# A nanobody at the phenylalanine loop of a universal stress protein

A phenylalanine sits beside a proline in a loop between two helices of this universal stress protein from Bacilli. Its aromatic ring offers a hydrophobic foothold to our binder, a 113-residue nanobody. All structures and binding effects here are model predictions, not experimental findings.

The target: MSVYQHILVALDGSDQSEKAFHEAVRIAKEEQATLYLATIINDAEFTTSPFSFEELYDLEKHKSEEMLTGKAKQASEIGVKTVKKIVELGSPKRYLANTISENYAIDLIVLGATGRGAIQRTLIGSTTDYVVNHALCNVLVVR

The starting nanobody: QVQLQESGGGLVQAGGSLRLSCAASGNRDLRSIMGWYRQAPGKEREFVAAITRLGATLYADSVKGRFTISRDNAKNTVYLQMNSLKPEDTAVYYCASNLRDYWGQGTQVTVSS

This is the structural model for those sequences.
Amino acid sequence: MSVYQHILVALDGSDQSEKAFHEAVRIAKEEQATLYLATIINDAEFTTSPFSFEELYDLEKHKSEEMLTGKAKQASEIGVKTVKKIVELGSPKRYLANTISENYAIDLIVLGATGRGAIQRTLIGSTTDYVVNHALCNVLVVR
Amino acid sequence: QVQLQESGGGLVQAGGSLRLSCAASGNRDLRSIMGWYRQAPGKEREFVAAITRLGATLYADSVKGRFTISRDNAKNTVYLQMNSLKPEDTAVYYCASNLRDYWGQGTQVTVSS
Repeated sequence: MSVYQHILVALDGSDQSEKAFHEAVRIAKEEQATLYLATIINDAEFTTSPFSFEELYDLEKHKSEEMLTGKAKQASEIGVKTVKKIVELGSPKRYLANTISENYAIDLIVLGATGRGAIQRTLIGSTTDYVVNHALCNVLVVR
Repeated sequence: QVQLQESGGGLVQAGGSLRLSCAASGNRDLRSIMGWYRQAPGKEREFVAAITRLGATLYADSVKGRFTISRDNAKNTVYLQMNSLKPEDTAVYYCASNLRDYWGQGTQVTVSS
């Protein structure tokens, strides 16, 4: 009997999120679950200097979509039958802990421990810490 | 609070190169857009280059093709490779994180003719 049906993994381009992705794929394949690949573009202030916030945001959005398309291809090639991509502008904490998990009935959230390097691999990133403490479903932190 | 430390400035002849570094430290909060600004004597601070978390870049027209911004997320460090330097590039260069509220102390770049 499947334990998980809707698995969310957050991807930010870091090595830690890459490890989380591979673990999420493994679980989603075994459980025959839907895998949701999410990148949340933080809406923290962009510079308003001589270039527009919109141009830089559009570039980052495009890179996010390319990354998630590549990751979705990898997941499908490994054997995950249903993969969905999510790119949102907003608070990563709120979107991962609440908005996405409620909207898609997420029953497992898979996160990297931190986006920092090896020296700080024993630290938990602030987004991961928040999700662990506020999410209403199981959270798997991959080190 | 994020703390920023610039380094790598100095005196260089026109046509030369310098590489600036900006090390970021602070709490566990999210990585932000990083950028470089510069201010020449008697002029307003102007944008030079920016890089996003995923590596998207944007450059001021005056430096396109000569300057390259990059980041090493593992080290929380942003770099500005400055090639083909001109006397007009003489300025104090500032690293910026999360934009308006977080600036470094600046590093002087002087390009002699």

Numbering is sequential along each chain, not by an antibody scheme. Initially, the nanobody's Phe47 and Leu58 rest on that ring, target Phe51. Its CDR2 loop lies along the helix carrying target Leu56 to Met67, while CDR1 reaches target Asp12, Phe46 and Ser126. Each step mutates the parent sequence, meaning the best design so far.

## CDR1 and its neighbors

Introduced into the parent sequence, Arg28Leu and Leu30Thr produce no net change in predicted binding. Neither CDR1 position has a steady contact beforehand, and afterward Thr30 only grazes target Arg116. With so little touching, there seems little to gain or lose, and the parent stays.

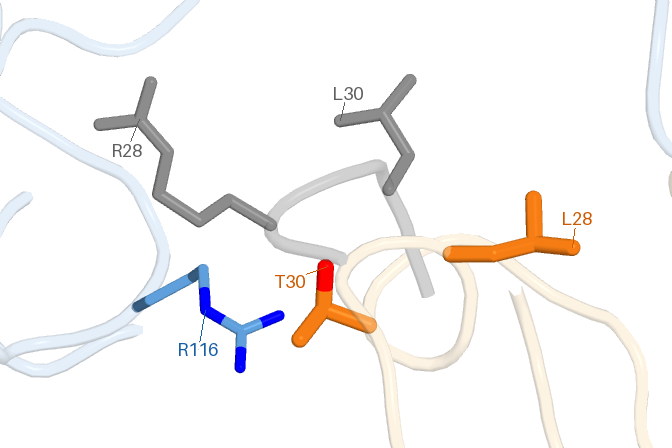
Arg28Leu and Leu30Thr near target Arg116, with old side chains in gray (overlaid on the new pose), new ones in orange and target residues in blue. Dashes in these pictures mark polar contacts in a single prediction; the description keeps to bonds found in a majority of the models.

What happens to predicted binding with Arg28Glu and Met34Gln is that it goes up. These CDR1 positions move from no steady contact to light touches, Glu28 on target Gly117 and Gln34 on target Phe51. Elsewhere, binder Tyr37 gains a hydrogen bond to the target's Pro50 backbone, and binder Asn98 settles against the Phe51 ring. An acid may suit the loop bearing target Arg116, but neither mutation can take sole credit. Both enter the parent sequence.

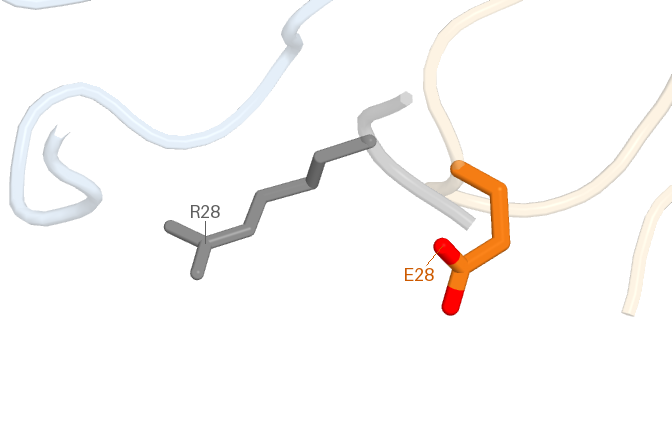
Arg28Glu, with the old binder overlaid on the new pose and no target residue near enough to draw.

## CDR2 along the helix

The pair Leu30Met in CDR1 and Leu54Val in CDR2 is evaluated next, and the computed call is unfavorable. Leu54 lies across target Glu60, Lys63, Ser64 and Met67. Valine keeps the backbone hydrogen bond to Glu60 but no longer reaches Ser64 or Met67, while Met30 gives up a faint touch on target Gly117. Lost reach along the helix is a plausible cause, and the parent stands.

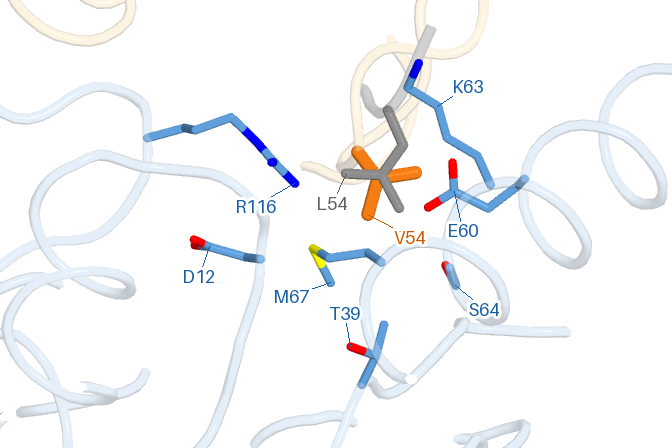
Leu54Val beside target Glu60, Lys63, Ser64 and Met67.

Modelled binding, given Glu28Arg and Ala56Asn, drops sharply. Arg28 brushes target Arg116, a like charge, instead of Gly117. In CDR2, Asn56 keeps alanine's packing on target Leu59 and adds hydrogen bonds to that residue's backbone and to target Glu60. However, binder Ile33 leaves target Phe51 and Leu56, and the Tyr37 bond breaks. New polar contacts apparently cannot make up for these losses, so neither mutation is kept.

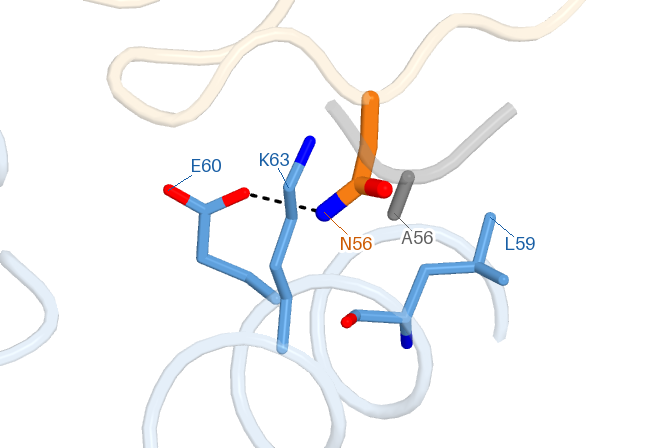
Ala56Asn beside target Leu59, Glu60 and Lys63.

In the Leu30Arg and Gln34Met variant, predicted recognition of the target is poorer. The pose shifts, with Arg30 skimming target Ala44 and Glu45 rather than Gly117, and Met34 losing glutamine's light touch on target Phe51. The same Ile33 and Tyr37 contacts disappear. This fits a useful role for Gln34, though arginine could equally be responsible, and the parent is retained.

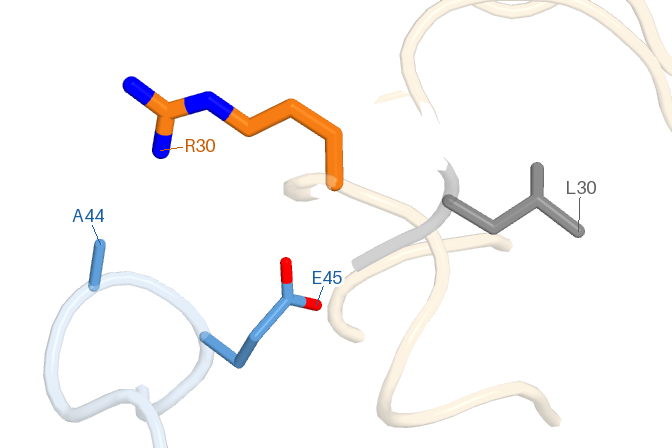
Leu30Arg near target Ala44 and Glu45, with the old binder overlaid on the new pose.

On its own, Ala56Gly produces a large loss in predicted binding. Without its methyl group, this CDR2 residue only grazes target Leu59 and Lys63. Binder Thr52 also comes off target Leu56, and the Ile33 contact with Phe51 and the Tyr37 bond go too. Alanine probably supplies a small, snug contact while keeping the loop less flexible than glycine would. It stays.

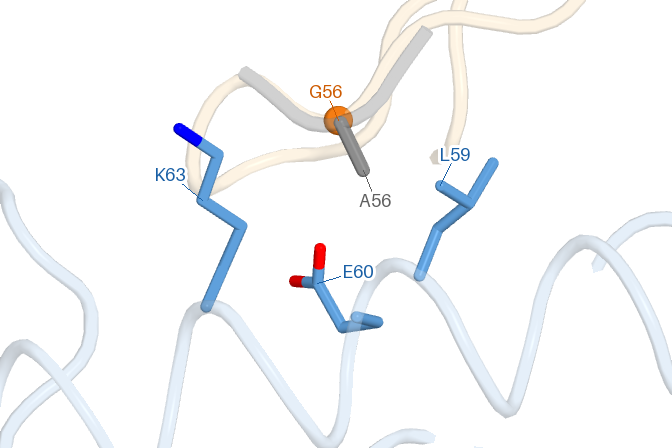
Ala56Gly beside target Leu59, Glu60 and Lys63.

With Leu54Ile in CDR2 and Ser97Lys in CDR3, expected binding goes down steeply. The model finds no convincing placement for the nanobody, so there are no new contacts to read. Isoleucine branches closer to the backbone than leucine and may fit the helix poorly, or lysine may crowd target Pro50 and Phe51, which serine just touches. Both are discarded.

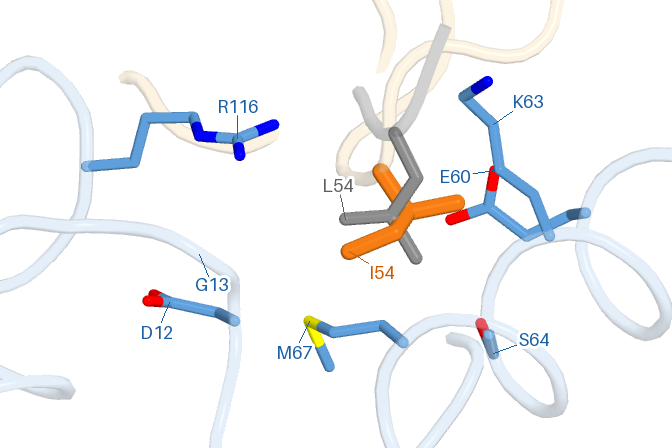
Leu54Ile with target Asp12, Glu60, Lys63, Ser64 and Met67.

## CDR3 and the target's loops

For Ala96Ser, at the base of CDR3, the computed verdict is unfavorable. Alanine packs against target Phe51, whereas serine makes no lasting contact. The pose shifts, binder Ile33 and Ala50 lose the ring, and the Tyr37 bond is gone. Even one hydroxyl seems unwelcome in this hydrophobic cluster, and alanine remains.

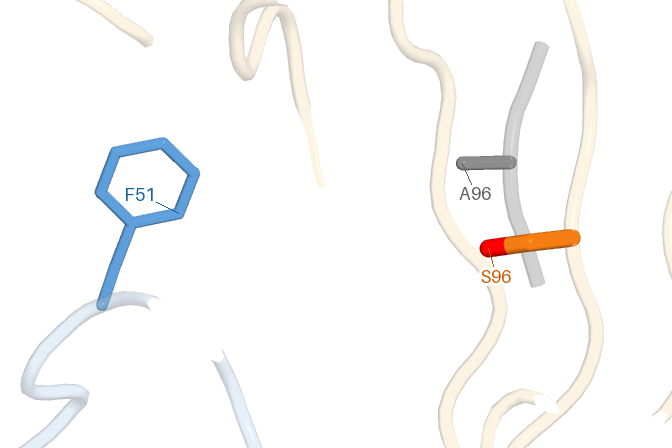
Ala96Ser beside target Phe51.

Given Leu99Ser, predicted binding rises. This CDR3 leucine has no steady partner, while serine lightly touches target Thr48, Ser49 and Pro50. The bigger change is next door, where binder Arg100 now hydrogen-bonds to the backbones of target Thr48 and Ser49 and packs against the latter. A small polar residue may let CDR3 settle closer, outweighing the loss of Ile33 on target Leu56 and Asn98 on target Phe51. Ser99 joins the parent sequence.

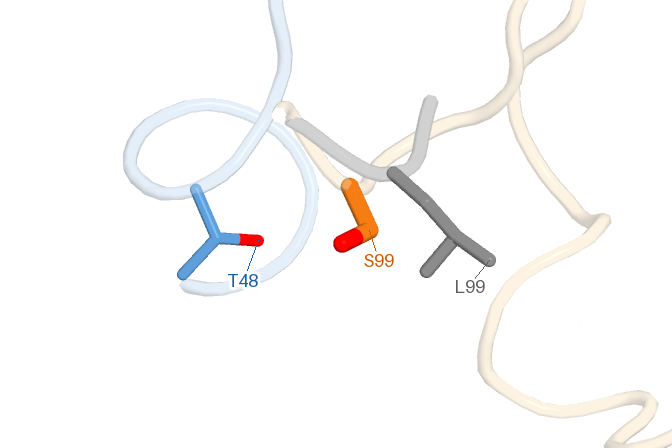
Leu99Ser beside target Thr48.

In the variant with Glu28Arg and Arg53Glu, modelled recognition is weaker. Glu28, by now hydrogen-bonded to the target's Ala118 backbone, gives way to an arginine that merely skims Gly117. In CDR2, Arg53 packs on target Asp12 and Arg116. Glutamate gains a backbone hydrogen bond with Arg116 but puts negative charge near target Asp12 and Glu45, and binder Arg100 loses its hold on target Ser49 and Pro50. Either charge reversal could be costly, and both are dropped.

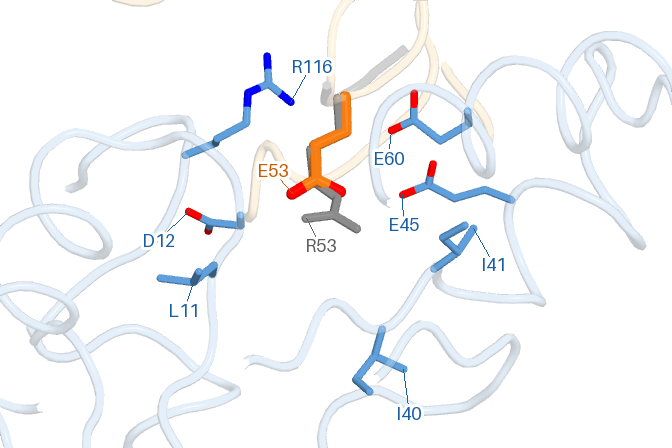
Arg53Glu among target Asp12, Glu45, Glu60 and Arg116.

Placed in the parent sequence, Ala96His produces a large predicted loss. Histidine abandons alanine's contact with target Phe51 and only brushes target Thr48. The nanobody shifts, picking up contacts elsewhere but losing Ile33 on the ring and the Tyr37 bond. Together with serine, this suggests that position 96 needs to be both small and nonpolar, so alanine stays.

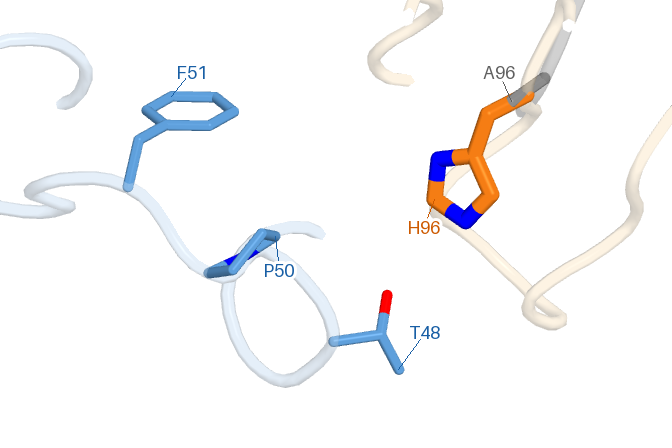
Ala96His near target Thr48, Pro50 and Phe51.

## Around target Glu60

With Thr52Asp, computed binding goes far down, and no reliable pose emerges. The CDR2 threonine packs on target Leu56 and Glu60 and hydrogen-bonds to the glutamate. Aspartate lacks both the methyl and the hydroxyl, and would probably set one negative charge against another. Threonine is retained.

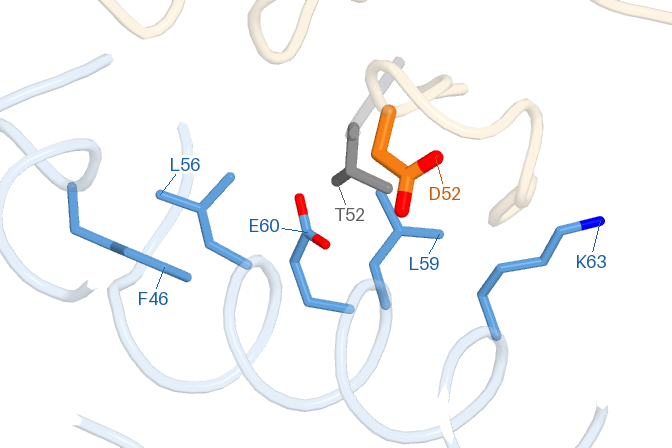
Thr52Asp with target Phe46, Leu56 and Glu60.

The computed call on Leu54Thr with Asn98Asp is strongly unfavorable. Threonine packs on and hydrogen-bonds to target Glu60 but loses leucine's contacts with target Asp12, Lys63, Ser64 and Met67. In CDR3, Asp98 moves a backbone hydrogen bond from target Thr48 to Ser49. Every replacement for Leu54 branches near the backbone and comes with a loss, which suggests that leucine's reach matters, although each has a companion mutation. The parent is unchanged.

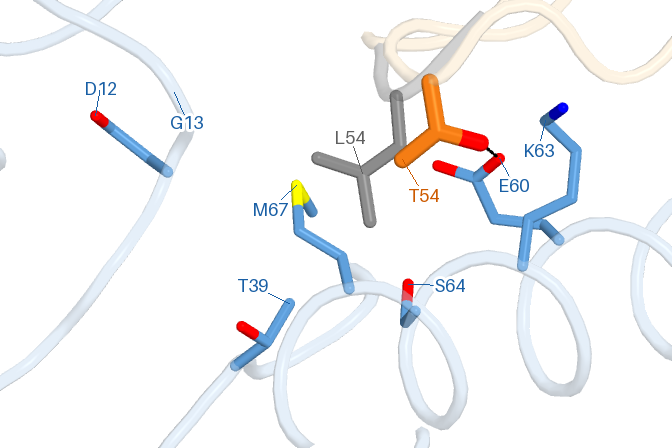
Leu54Thr beside target Asp12, Glu60, Lys63, Ser64 and Met67.

## The Pro50 and Phe51 loop

Predicted binding, given Ile33Val and Gly35Leu in CDR1, drops. The shorter Val33 keeps target Glu45 and Phe46 but loses Phe51, while Leu35 packs on the ring that glycine hardly touched. Binder Tyr37 loses both the ring and its hydrogen bond to target Pro50. Leucine may be displacing a better arrangement, and the pair is set aside.

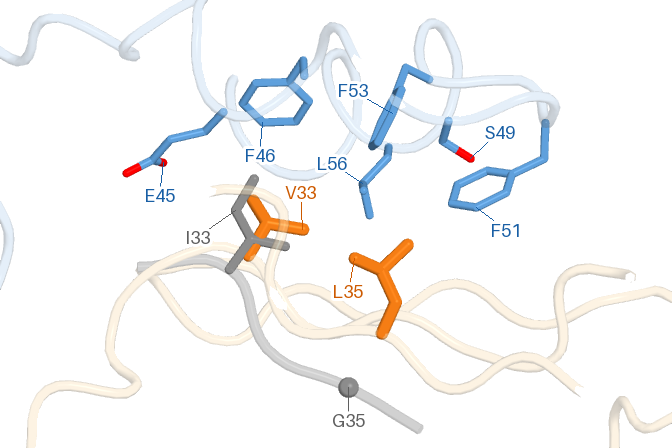
Ile33Val and Gly35Leu with target Glu45, Phe46, Phe51 and Phe53.

In the Arg100Lys variant, predicted recognition is about the same. The CDR3 arginine hydrogen-bonds with target Thr48, Ser49 and Ser52 and packs on Ser49 and Pro50, whereas lysine only grazes Thr48 and Pro50. The charge is preserved, but the contacts do not explain why losing so much costs so little. Arginine stays in the parent.

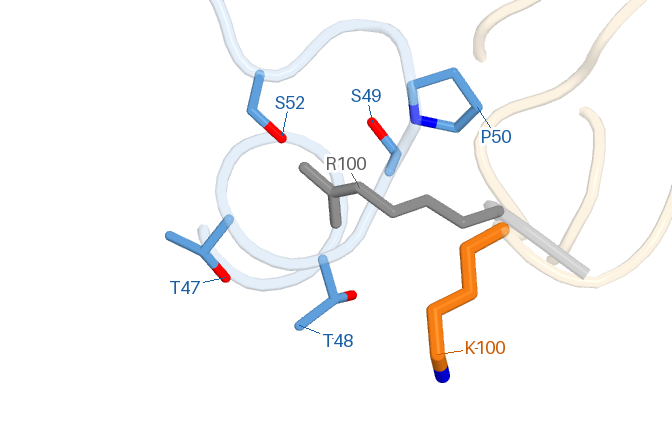
Arg100Lys along target Thr48, Ser49, Pro50 and Ser52.

Introduced together in CDR2, Ala50Ile and Thr57Val produce a large loss in expected binding. Ile50 keeps alanine's contact with target Phe51 and adds target Leu56, while Val57, like threonine, is only loosely involved. Yet binder Ile33 and Tyr37 both lose the ring, and the Tyr37 bond breaks. Extra bulk at position 50 may push these neighbors away. Neither mutation is carried forward.

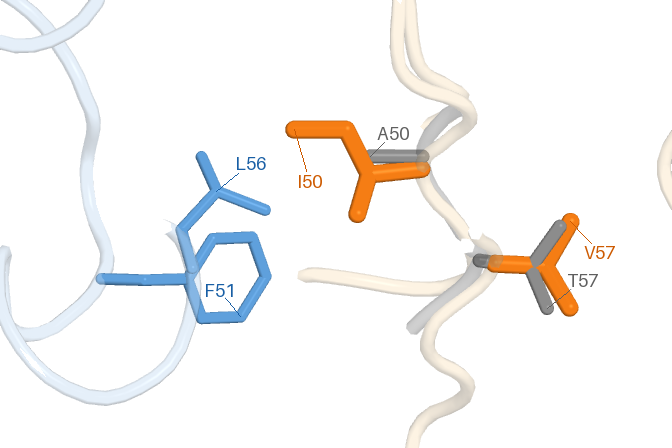
Ala50Ile and Thr57Val near target Phe51 and Leu56.

What happens to modelled binding with Gly35Trp is that it falls steeply. Where the CDR1 glycine sits just beside target Phe51, tryptophan ends up brushing target Glu45 in a shifted pose. Binder Ile33 loses the ring, and Tyr37 lets go of target Pro50. As with leucine here, a large side chain seems to take up room the target's loop needs, so glycine remains.

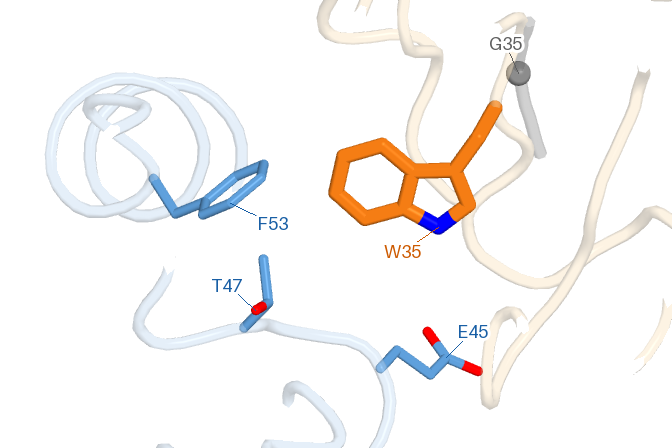
Gly35Trp near target Glu45, Thr47 and Phe53, with the old binder overlaid on the new pose.

## The whole interface

The best design carries Arg28Glu, Met34Gln and Leu99Ser. Its predicted binding is far better than the starting nanobody's, with moderate confidence in the modelled interface.

The final nanobody: QVQLQESGGGLVQAGGSLRLSCAASGNEDLRSIQGWYRQAPGKEREFVAAITRLGATLYADSVKGRFTISRDNAKNTVYLQMNSLKPEDTAVYYCASNSRDYWGQGTQVTVSS

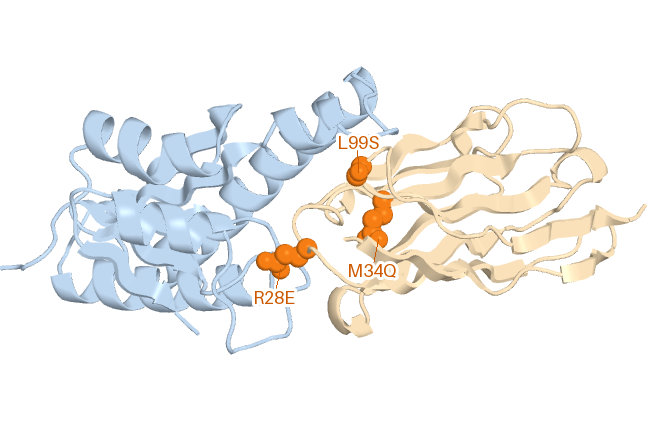
The final complex, with the target in pale blue, the binder in pale orange and side chains that differ from the start as orange spheres.

The predictions favor a roomy hydrophobic cradle for target Phe51. Binder Ile33, Tyr37 and Phe47 supply the larger surfaces, Gly35, Ala50 and Ala96 stay small, and Tyr37 hydrogen-bonds to the target's Pro50 backbone. Along the helix, they favor binder Thr52 for its methyl and hydroxyl, Ala56 against target Leu59 and, less certainly, the reach of Leu54.

At the edges, the modelled preference is for a small polar residue at binder position 99, with either arginine or lysine at 100. Glu28 and Gln34 are favored as a pair, and Arg53 appears to suit its acidic surroundings. The predictions argue against bulk or polarity inside the cradle, glycine at binder position 56, and acidic side chains facing target Glu60 or Asp12.